Target, a DUF59 domain-containing protein from Archaea: MSTRSYAKLQRQVAEVFANWQDPHGRGSLNENGDLKGIEISESGQIRMAINPAHPHCPCCLIDFRDLRTTLLKNKRINSVEINIIGIPANNRWANAINE

Starting antibody Fv, numbered sequentially along each chain: VH: QVQLVQSGAEVKKPGASVKVSCKASGYTSIFYSNHWVRQAPGQGLEWMGTILYAIGTANYAQKFQGRVSMTRDTSTSTVYMELSSLRYEDTAVYYCARLEPRPSSNSNRYRNGGLAYWGQGTLVTVSS VL: QSVLTQPASVSGSPGQSITISCTGTSSDVGRYNDLSWYQQHPGKAPKLMIYEVSKRASGVSSRFSGSKSGNTASLTISGLQAEDEADYYCFSDATNYGSVFGGGTKLTVL

In silico complex, binder last:
């Protein structure tokens, strides 16, 4: 995509994260420390690394799936992959979220 | 509406194990956790642990580490709690309770909705 | 392991308001909103009254309200009625160390 479209995409993603409040009241993704890394490609691929603070909470599991779905509503975003780190059964979490 | 039905009362000797089941009906979602809570006669509620149903991972109270196992069977919508090396002080009613995400009143997002559904309880008596 | 401290008992007359406290730490009460309240009548399973500190569960009377200040959560029951006589427990599901119930408070309606 163009340089202007890519800059707009980056701002739109940042706005989602700034407003994405934690299910446990720990602030937004920008504030709570759960988001450990993000890569946004110029082709509209997003890859994220999240370390959940509550590894046994079903509301967090749904919340990360809803985050992925919300990001995919943006026509400039072609794929979203959320990788889970730092908890037991990371792969099962990632499978539940990304499917 | 979800209903949780537990297995029947049990009488066990010290040193034995007990396995209590909790079967859900009227619901198909996998996004919940089951908590096990016991209550000794005349005492308060004691949290034993939780299992995240969709993932199958469990978290146990430190007091029960090494003696408790929580599992689930997705084909029957049933969760289990097994307590081993039973002692007289393990005599209690054992409850299963379910935590489901609830929509916030001010958003379409989900929040911790508390332990909204409880089983009827299972009396486990440990006597010689 | 976390401890949630409740008064052992409280009492009030019909029509009065009472408050039950639940005191813990920043990690189980103060910092997070994963605190709920349960009512238990003798011989029955507990019933969820309040979740997320202050949200009433479905079908719960508006006479029940919840709040917190610092590391202390409060359940307030206004317009006391005889059927409110029960045991009340706070519960925190906030930390990686697991969940915890308060010791319970017996409410007597005089």
């Amino acid at each position: 995509m163009s340089t202007r479209s890519y800059a707009k995409l980056q701002r739109q993603v940042a706005e989602v994260f700034a407003n994405w409040q934690d299910p446990h009241g720990r602030g937004s993704l920008n504030e709570n420390g759960d988001l450990k890394g993000i890569e946004i490609s110029e082709s509209g691929q997003i890859r994220m690394a999240i370390n959940p603070a509550h590894p046994h909470c079903p509301c967090c599991l749904i919340d990360f799936r809803d985050l992925r779905t919300t990001l995919l509503k943006n026509k400039r975003i072609n794929s979203v992959e959320i990788n889970i780190i730092g908890i037991p059964a990371n792969n099962r979490w990632a499978n539940a979220i990304n499917e | 509406q979800v209903q949780l039905v537990q297995s029947g009362a049990e009488v066990k000797k010290p040193g034995a194990s007990v396995k209590v089941s909790c079967k859900a009906s009227g619901y198909t979602s996998i996004f919940y956790s089951n908590h096990w809570v016991r209550q000794a006669p005349g005492q308060g509620l004691e949290w034993m642990g939780t299992i995240l149903y969709a993932i199958g991972t469990a978290n146990y109270a430190q007091k029960f580490q090494g003696r408790v196992s929580m599992t689930r069977d997705t084909s029957t919508s049933t969760v289990y709690m097994e307590l081993s090396s039973l002692r007289y002080e393990d005599t209690a009613v054992y409850y299963c309770a379910r935590l489901e995400p609830r929509p916030s009143s001010n958003s379409n997002r989900y929040r911790n909705g508390g332990l909204a559904y409880w089983g009827q309880g299972t009396l486990v008596t440990v006597s010689s | 392991q976390s401890v949630l401290t409740q008064p052992a008992s409280v009492s009030g007359s019909p029509g009065q308001s009472i408050t039950i406290s639940c005191t813990g730490t920043s990690s189980d009460v103060g910092r997070y909103n994963d605190l709920s309240w349960y009512q238990q009548h003798p011989g029955k399973a507990p019933k969820l009254m309040i979740y997320e500190v202050s949200k009433r569960a479905s079908g719960v009377s508006s006479r029940f309200s919840g709040s917190k200040s610092g590391n202390t959560a409060s359940l307030t029951i206004s317009g006391l009625q005889a059927e409110d006589e029960a045991d009340y427990y706070c519960f925190s599901d906030a930390t990686n160390y697991g969940s915890v119930f308060g010791g319970g408070t017996k409410l007597t309606v005089l």

Every structure and effect on binding here is a computed estimate, presumably reasonable but never measured.

## Trial 1

What does heavy-chain T57A+P103R+Y110I do to the starting design?

Prediction: It is expected to improve binding, and the result becomes the template for further substitutions. In CDR-H3, P103 has no lasting contact, whereas arginine forms a salt bridge with target D66. Y110 rests against target I62, and the branched isoleucine reaches C59 as well. T57A trims a marginal CDR-H2 contact. The charge pair and the wider nonpolar contact may both contribute.

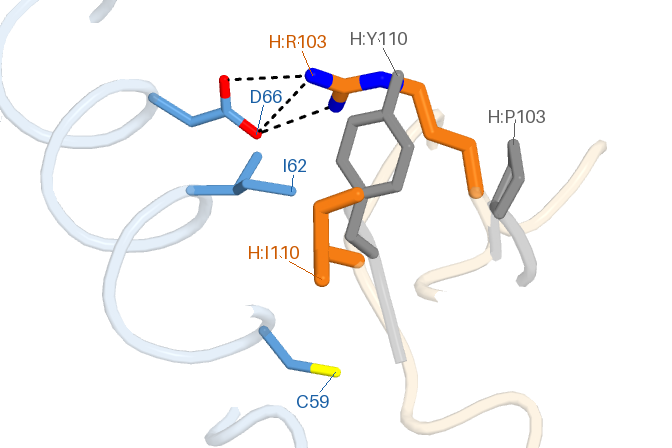
Heavy-chain Y110I+P103R with target C59, I62 and D66, showing old side chains in gray, new ones in orange and target residues in blue. Here and below, any dashes link polar atoms that lie close in one sampled model; the text goes by what most predictions agree on, which may be fewer bonds.

## Trial 2

How does the template respond to heavy-chain L52Q+R103H+R109D with light-chain A94Q?

Prediction: The modelled design binds far worse and is dropped. Heavy-chain H103 loses the salt bridge to target D66. R109D gives up a salt bridge to target D63, a hydrogen bond to the Q21 backbone and contact with W20. In CDR-H2, polar Q52 trades target W93 for H56, while light-chain position 94 stays peripheral. Removing positive charge opposite the target's aspartates is a likely cost.

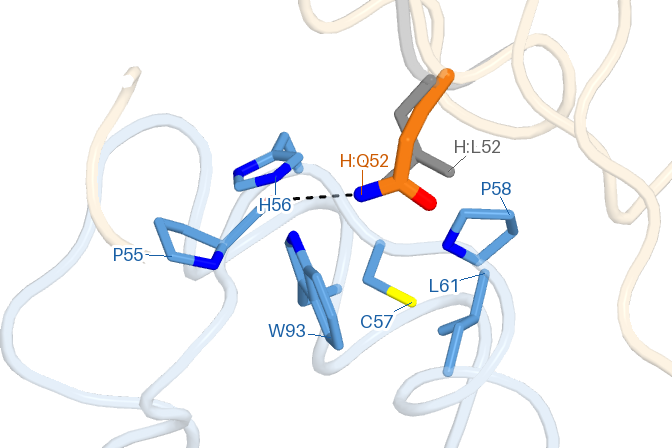
Heavy-chain L52Q with target P55, H56, C57, P58, L61 and W93.

## Trial 3

What follows from heavy-chain G56D+S104D with light-chain R31S+Y32S?

Prediction: This design comes out ahead in the calculation and is the new template. Heavy-chain D56 gains a backbone hydrogen bond with target R92, while position 104 remains out of contact. In CDR-L1, S31 only skims the surface and Y32S gives up target R26, but neighbouring light-chain N33 now settles against target H24. Heavy-chain I55 loses target L61. The gains apparently outweigh the losses, though no single substitution can claim the credit.

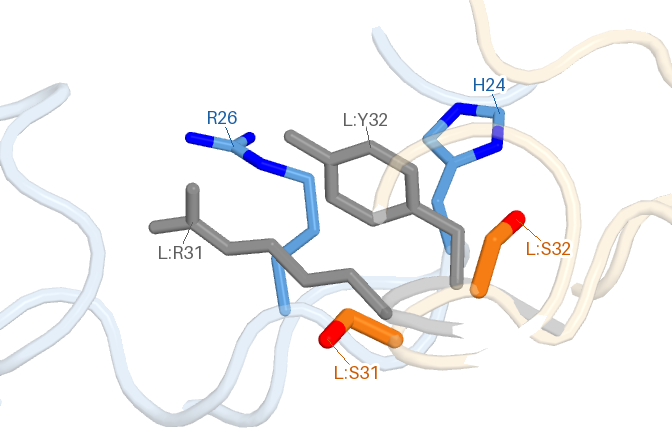
Light-chain Y32S+R31S with target H24 and R26.

## Trial 4

Where does heavy-chain Y32W+I110L with light-chain N96G+G98T leave the design?

Prediction: It falls far behind in the model, so the template stands. Leucine at heavy-chain 110 keeps target I62 but exchanges C59 for D63. Heavy-chain N112 also leaves target C59, and light-chain N33 no longer nestles against target H24. Heavy-chain W32 and light-chain T98 make only glancing contact. Light-chain G96 adds a backbone hydrogen bond with target H56, so the contacts do not fully explain so large a drop.

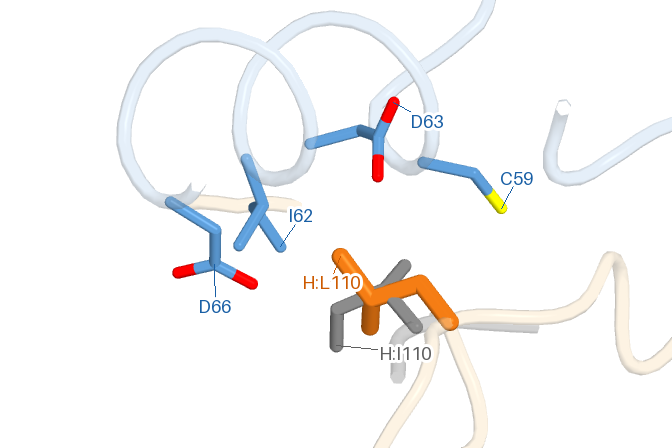
Heavy-chain I110L with target C59, I62, D63 and D66.

## Trial 5

Is heavy-chain F31L+T50R+D56E with light-chain S32D helpful, harmless or harmful?

Prediction: The set is expected to be harmful and is not kept. In CDR-H1, the ring of F31 spans target L61, I62 and R65, whereas the smaller leucine reaches only I62. Heavy-chain E56 loses the backbone hydrogen bond with target R92, and heavy-chain R50 meets target H56 as threonine does. A new hydrogen bond from light-chain D32 to target H54 seems too little to compensate.

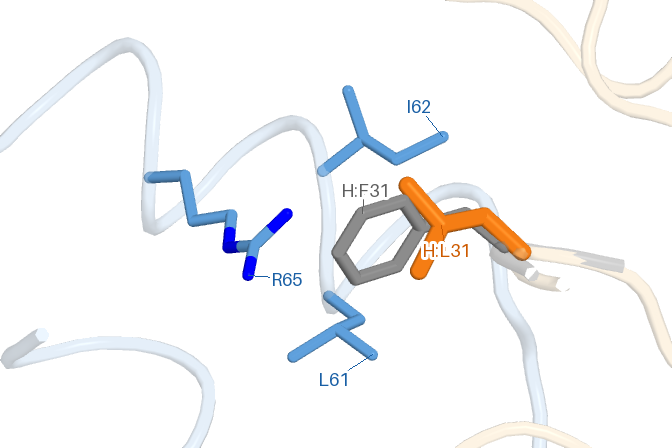
Heavy-chain F31L with target L61, I62 and R65.

## Trial 6

What happens with heavy-chain S33I+A54L+R103I and light-chain S31H?

Prediction: They sharply diminish computed binding, and the template stays. The antibody cannot be placed reliably, so its new contacts are unknown. In the template, small heavy-chain S33 lies against target P58, where isoleucine may not fit. R103I also removes the charge that pairs with target D66. The other substitutions enlarge residues that only brush the target.

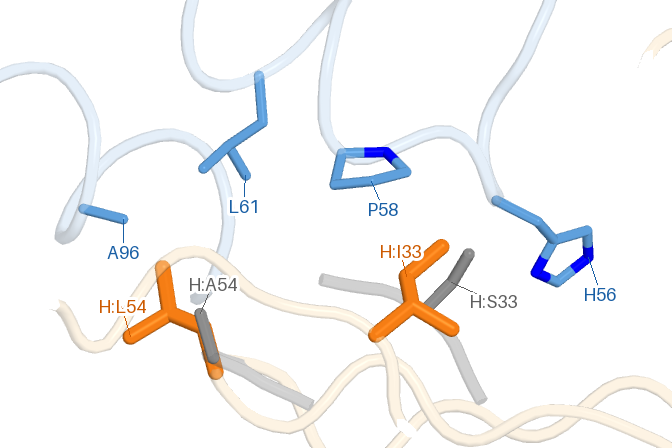
Heavy-chain S33I+A54L with target H56, P58, L61 and A96.

## Trial 7

How does heavy-chain R111I with light-chain D34Y+T95S+S99L compare with the template?

Prediction: Modelled binding is about the same, and the template is retained. Light-chain D34Y replaces a hydrogen bond to target H24 with ring contact across H24, C57 and C59, perhaps an even trade. Light-chain L99 leans more fully on target H56 than serine does. Heavy-chain 111 and light-chain 95 remain at the fringe.

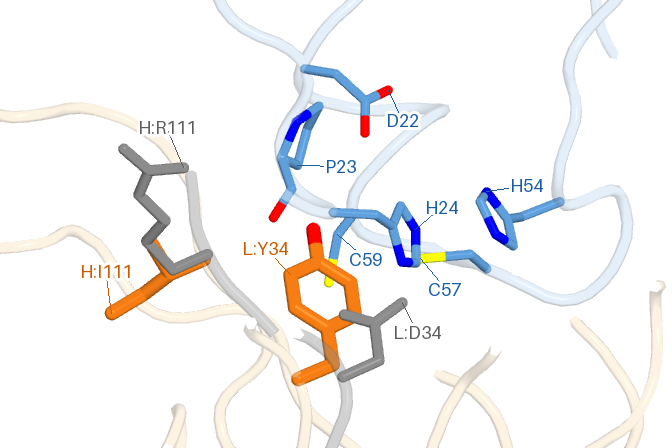
Light-chain D34Y and heavy-chain R111I with target P23, H24, H54, C57 and C59.

## Trial 8

What comes of heavy-chain N108G+R111Y with light-chain T95G?

Prediction: The substitutions are computed to be harmless but bring no clear gain, and are left out. Before and after, these positions only graze the target: heavy-chain 108 at D66, heavy-chain 111 at P23 and C59, and light-chain 95 around H56. Such slight involvement may explain their tolerance. Elsewhere, heavy-chain R109 gains close contact with target Q21 as light-chain N33 eases off target H24.

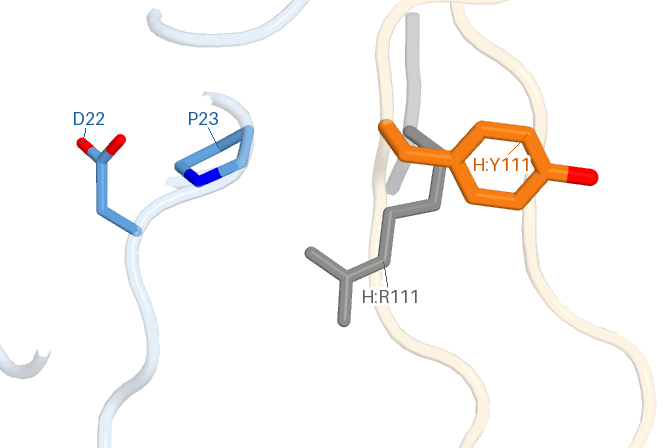
Heavy-chain R111Y with target D22 and P23.

## Trial 9

What is the effect of heavy-chain P101V+R109S+R111W, all in CDR-H3?

Prediction: The design is expected to bind far worse and is discarded. Heavy-chain P101 sits against target P58, C59 and I62, but valine finds no steady partner. S109 loses arginine's hold on target W20, Q21 and D63. The antibody docks differently, with heavy-chain W111 against target G37, A49 and I85. Lost anchors and a new aromatic surface could both encourage the move.

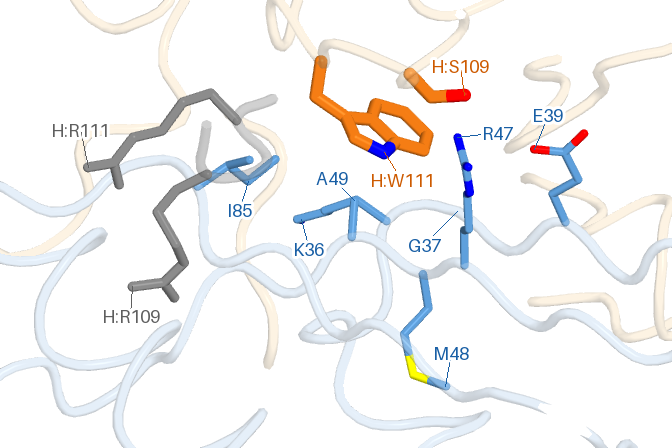
Heavy-chain R109S+R111W, with the old binder laid onto the new pose, near target G37, R47, A49 and I85.

## Trial 10

How does heavy-chain R103N+R109F with light-chain S31Y+A94N fare?

Prediction: It severely impairs modelled binding and is set aside. Heavy-chain F109 still covers target W20 and Q21, but neither it nor heavy-chain N103 can form a salt bridge, leaving target D63 and D66 without their partners. Light-chain N94 loses alanine's backbone hydrogen bond with target H54, and light-chain Y31 finds no stable contact. The antibody shifts, separating light-chain N33 from target H24. An aromatic ring seems a poor replacement for arginine's charge here.

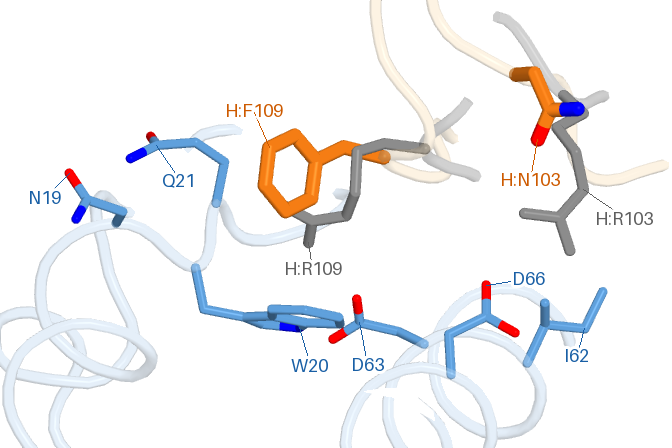
Heavy-chain R109F+R103N with target W20, Q21, D63 and D66.

## Trial 11

What about heavy-chain S33F+I55D+R109L?

Prediction: This design comes out far behind in the calculation and is not adopted. No trustworthy placement emerges, so only the template offers clues. Phenylalanine may crowd target P58, and aspartate puts a charge where heavy-chain I55 lays a nonpolar side chain along target R92 and W93. Leucine cannot maintain the salt bridge to target D63.

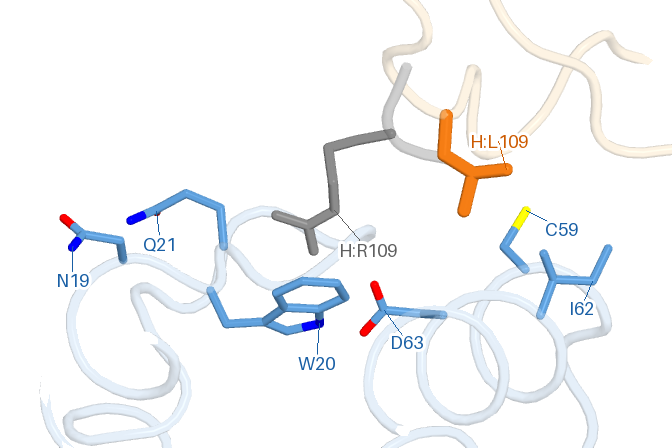
Heavy-chain R109L with target W20, Q21, I62 and D63.

## Trial 12

What do heavy-chain F31V+L52W and light-chain A94L+N96Q do together?

Prediction: They are expected to be very harmful, so the template holds. Heavy-chain V31 touches target P58 and I62 but misses L61 and R65. Heavy-chain W52 gains a hydrogen bond to the target H56 backbone yet loses W93. Light-chain L94 swaps a backbone hydrogen bond with target H54 for nonpolar contact with H54 and C57, and light-chain Q96 drifts out of reach. The new contacts apparently cannot replace those lost on the target's helices.

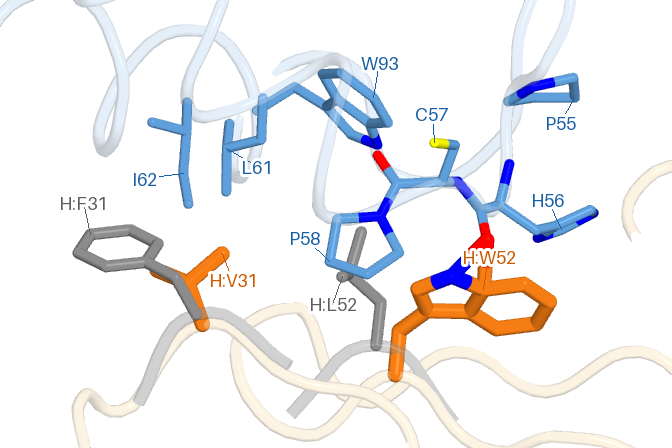
Heavy-chain L52W+F31V with target H56, C57, P58, L61, I62 and W93.

## Trial 13

Does heavy-chain F31L+D56G+I110V change binding?

Prediction: Computed binding diminishes, and the substitutions are dropped. Heavy-chain L31 keeps target L61 and I62 but not R65. Heavy-chain G56 loses the backbone hydrogen bond with target R92, which now lies near heavy-chain R72, a potentially repulsive pairing. Heavy-chain V110 retains target C59 and I62 and adds D63, so the contacts point more toward positions 31 and 56.

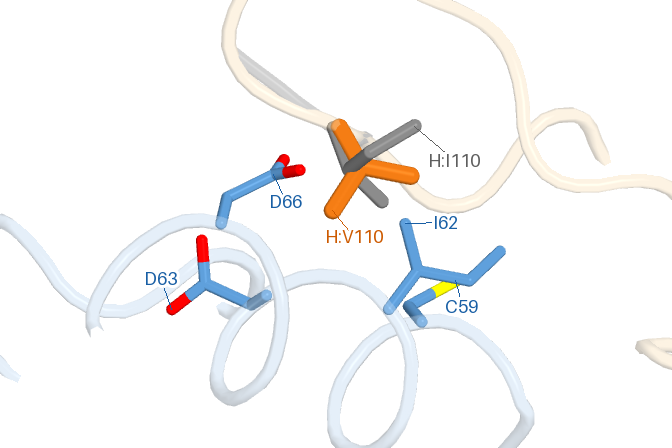
Heavy-chain I110V with target C59, I62, D63 and D66.

## Trial 14

Where does heavy-chain F31L with light-chain N33Q+D34N land?

Prediction: It comes out behind in the model, leaving the template in place. Both light-chain substitutions preserve their hydrogen bonds and close contact with target H24, and the glutamine also reaches target G25. The visible loss is at heavy-chain 31, where leucine lets go of target L61 and R65. The missing ring is the likeliest cause, although F31L is not tested alone.

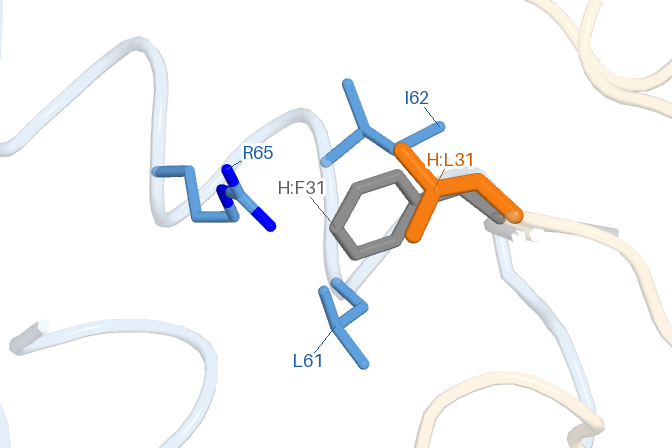
Heavy-chain F31L beside target L61, I62 and R65.

## Trial 15

What results from heavy-chain F31L+Y32K+N59S+L99S?

Prediction: The design is expected to bind worse and is not carried forward. Heavy-chain L31 again holds only target I62. Serine at 59 loosens contact with target H56, serine at 99 leaves target P58, and position 32 remains marginal. Heavy-chain L52 and I55 pick up contacts, but seemingly too little to offset the shorter side chains around them.

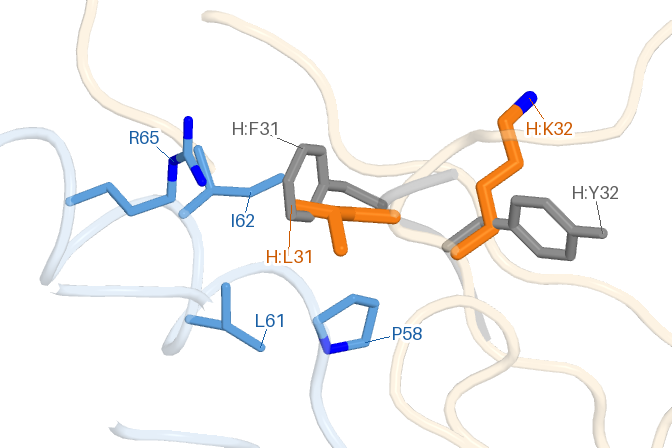
Heavy-chain F31L+Y32K with target P58, L61, I62 and R65.

## Trial 16

How do heavy-chain L52I+P101M and light-chain N33L affect the design?

Prediction: They are modelled as harmless, roughly tying with the template, which stays. Heavy-chain I52 keeps target P58 and W93 and adds H56. Heavy-chain M101 covers target P58, C59 and I62 just as proline does. Light-chain L33 keeps the hydrogen bond to target H24, which joins backbone to backbone and needs no polar side chain. Preserving these contacts probably explains the tie.

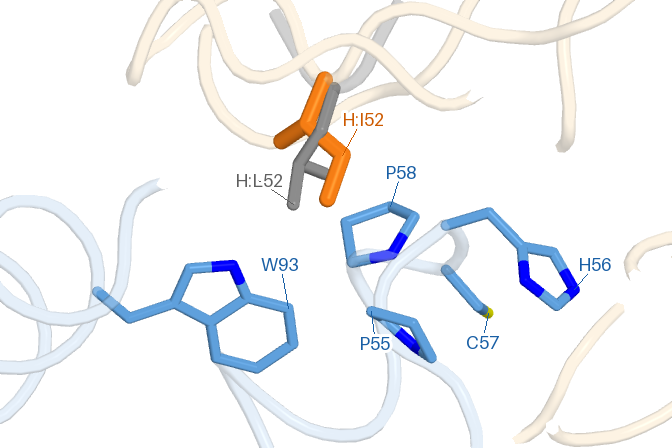
Heavy-chain L52I with target P55, H56, C57, P58 and W93.

## Trial 17

What does heavy-chain Y32I+S33R+D56A with light-chain S99I bring?

Prediction: It greatly impairs computed binding and is rejected. The complex is too uncertain for new contacts to be read. In the template, heavy-chain Y32 and light-chain S99 are peripheral, while heavy-chain D56 has a backbone hydrogen bond with target R92. Isoleucine, phenylalanine and now arginine at heavy-chain 33 all accompany unreliable docking. That suggests little room beside target P58, though other substitutions are present each time.

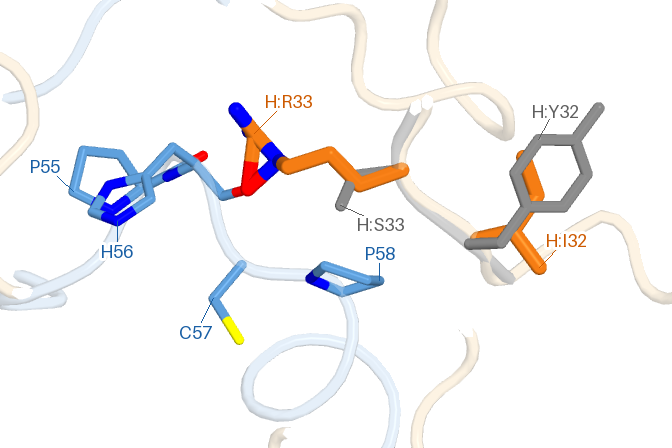
Heavy-chain S33R+Y32I with target P55, H56, C57 and P58.

## What this target wants

The best design is the template from trial 3, carrying heavy-chain G56D+T57A+P103R+S104D+Y110I and light-chain R31S+Y32S. It is predicted to bind better than the start, with moderate confidence in its interface.

Final sequence: VH: QVQLVQSGAEVKKPGASVKVSCKASGYTSIFYSNHWVRQAPGQGLEWMGTILYAIDAANYAQKFQGRVSMTRDTSTSTVYMELSSLRYEDTAVYYCARLEPRRDSNSNRIRNGGLAYWGQGTLVTVSS VL: QSVLTQPASVSGSPGQSITISCTGTSSDVGSSNDLSWYQQHPGKAPKLMIYEVSKRASGVSSRFSGSKSGNTASLTISGLQAEDEADYYCFSDATNYGSVFGGGTKLTVL

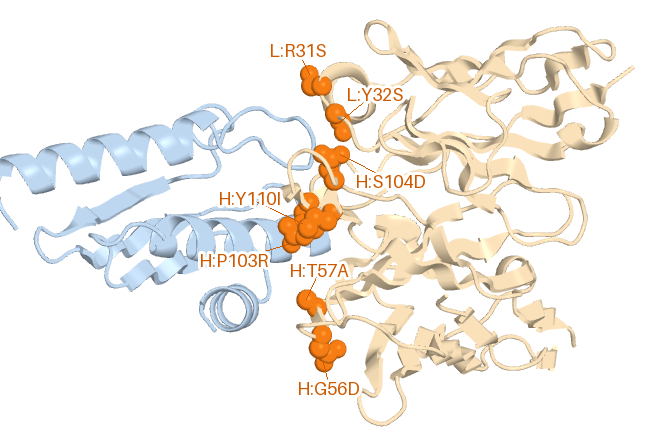
The final complex, with the target in pale blue, the binder in pale orange and side chains that differ from the start as orange spheres.

Because substitutions come in groups, each preference is an inference. The predictions favor nonpolar coverage of target P58, C59, L61, I62 and W93. The heavy chain supplies it through phenylalanine at 31, leucine or isoleucine at 52, isoleucine at 55 and 110, leucine at 99, and proline or methionine at 101, with a small serine at 33.

Around that patch, they favor heavy-chain R103 and R109 opposite target D66 and D63, and heavy-chain D56 beside target R92. Light-chain A94 offers a backbone hydrogen bond to target H54, while light-chain 33 and 34 can vary if they still engage target H24.

The predictions argue against enlarging heavy-chain 33, shrinking heavy-chain 31, making the nonpolar core polar, or removing either salt-bridging arginine.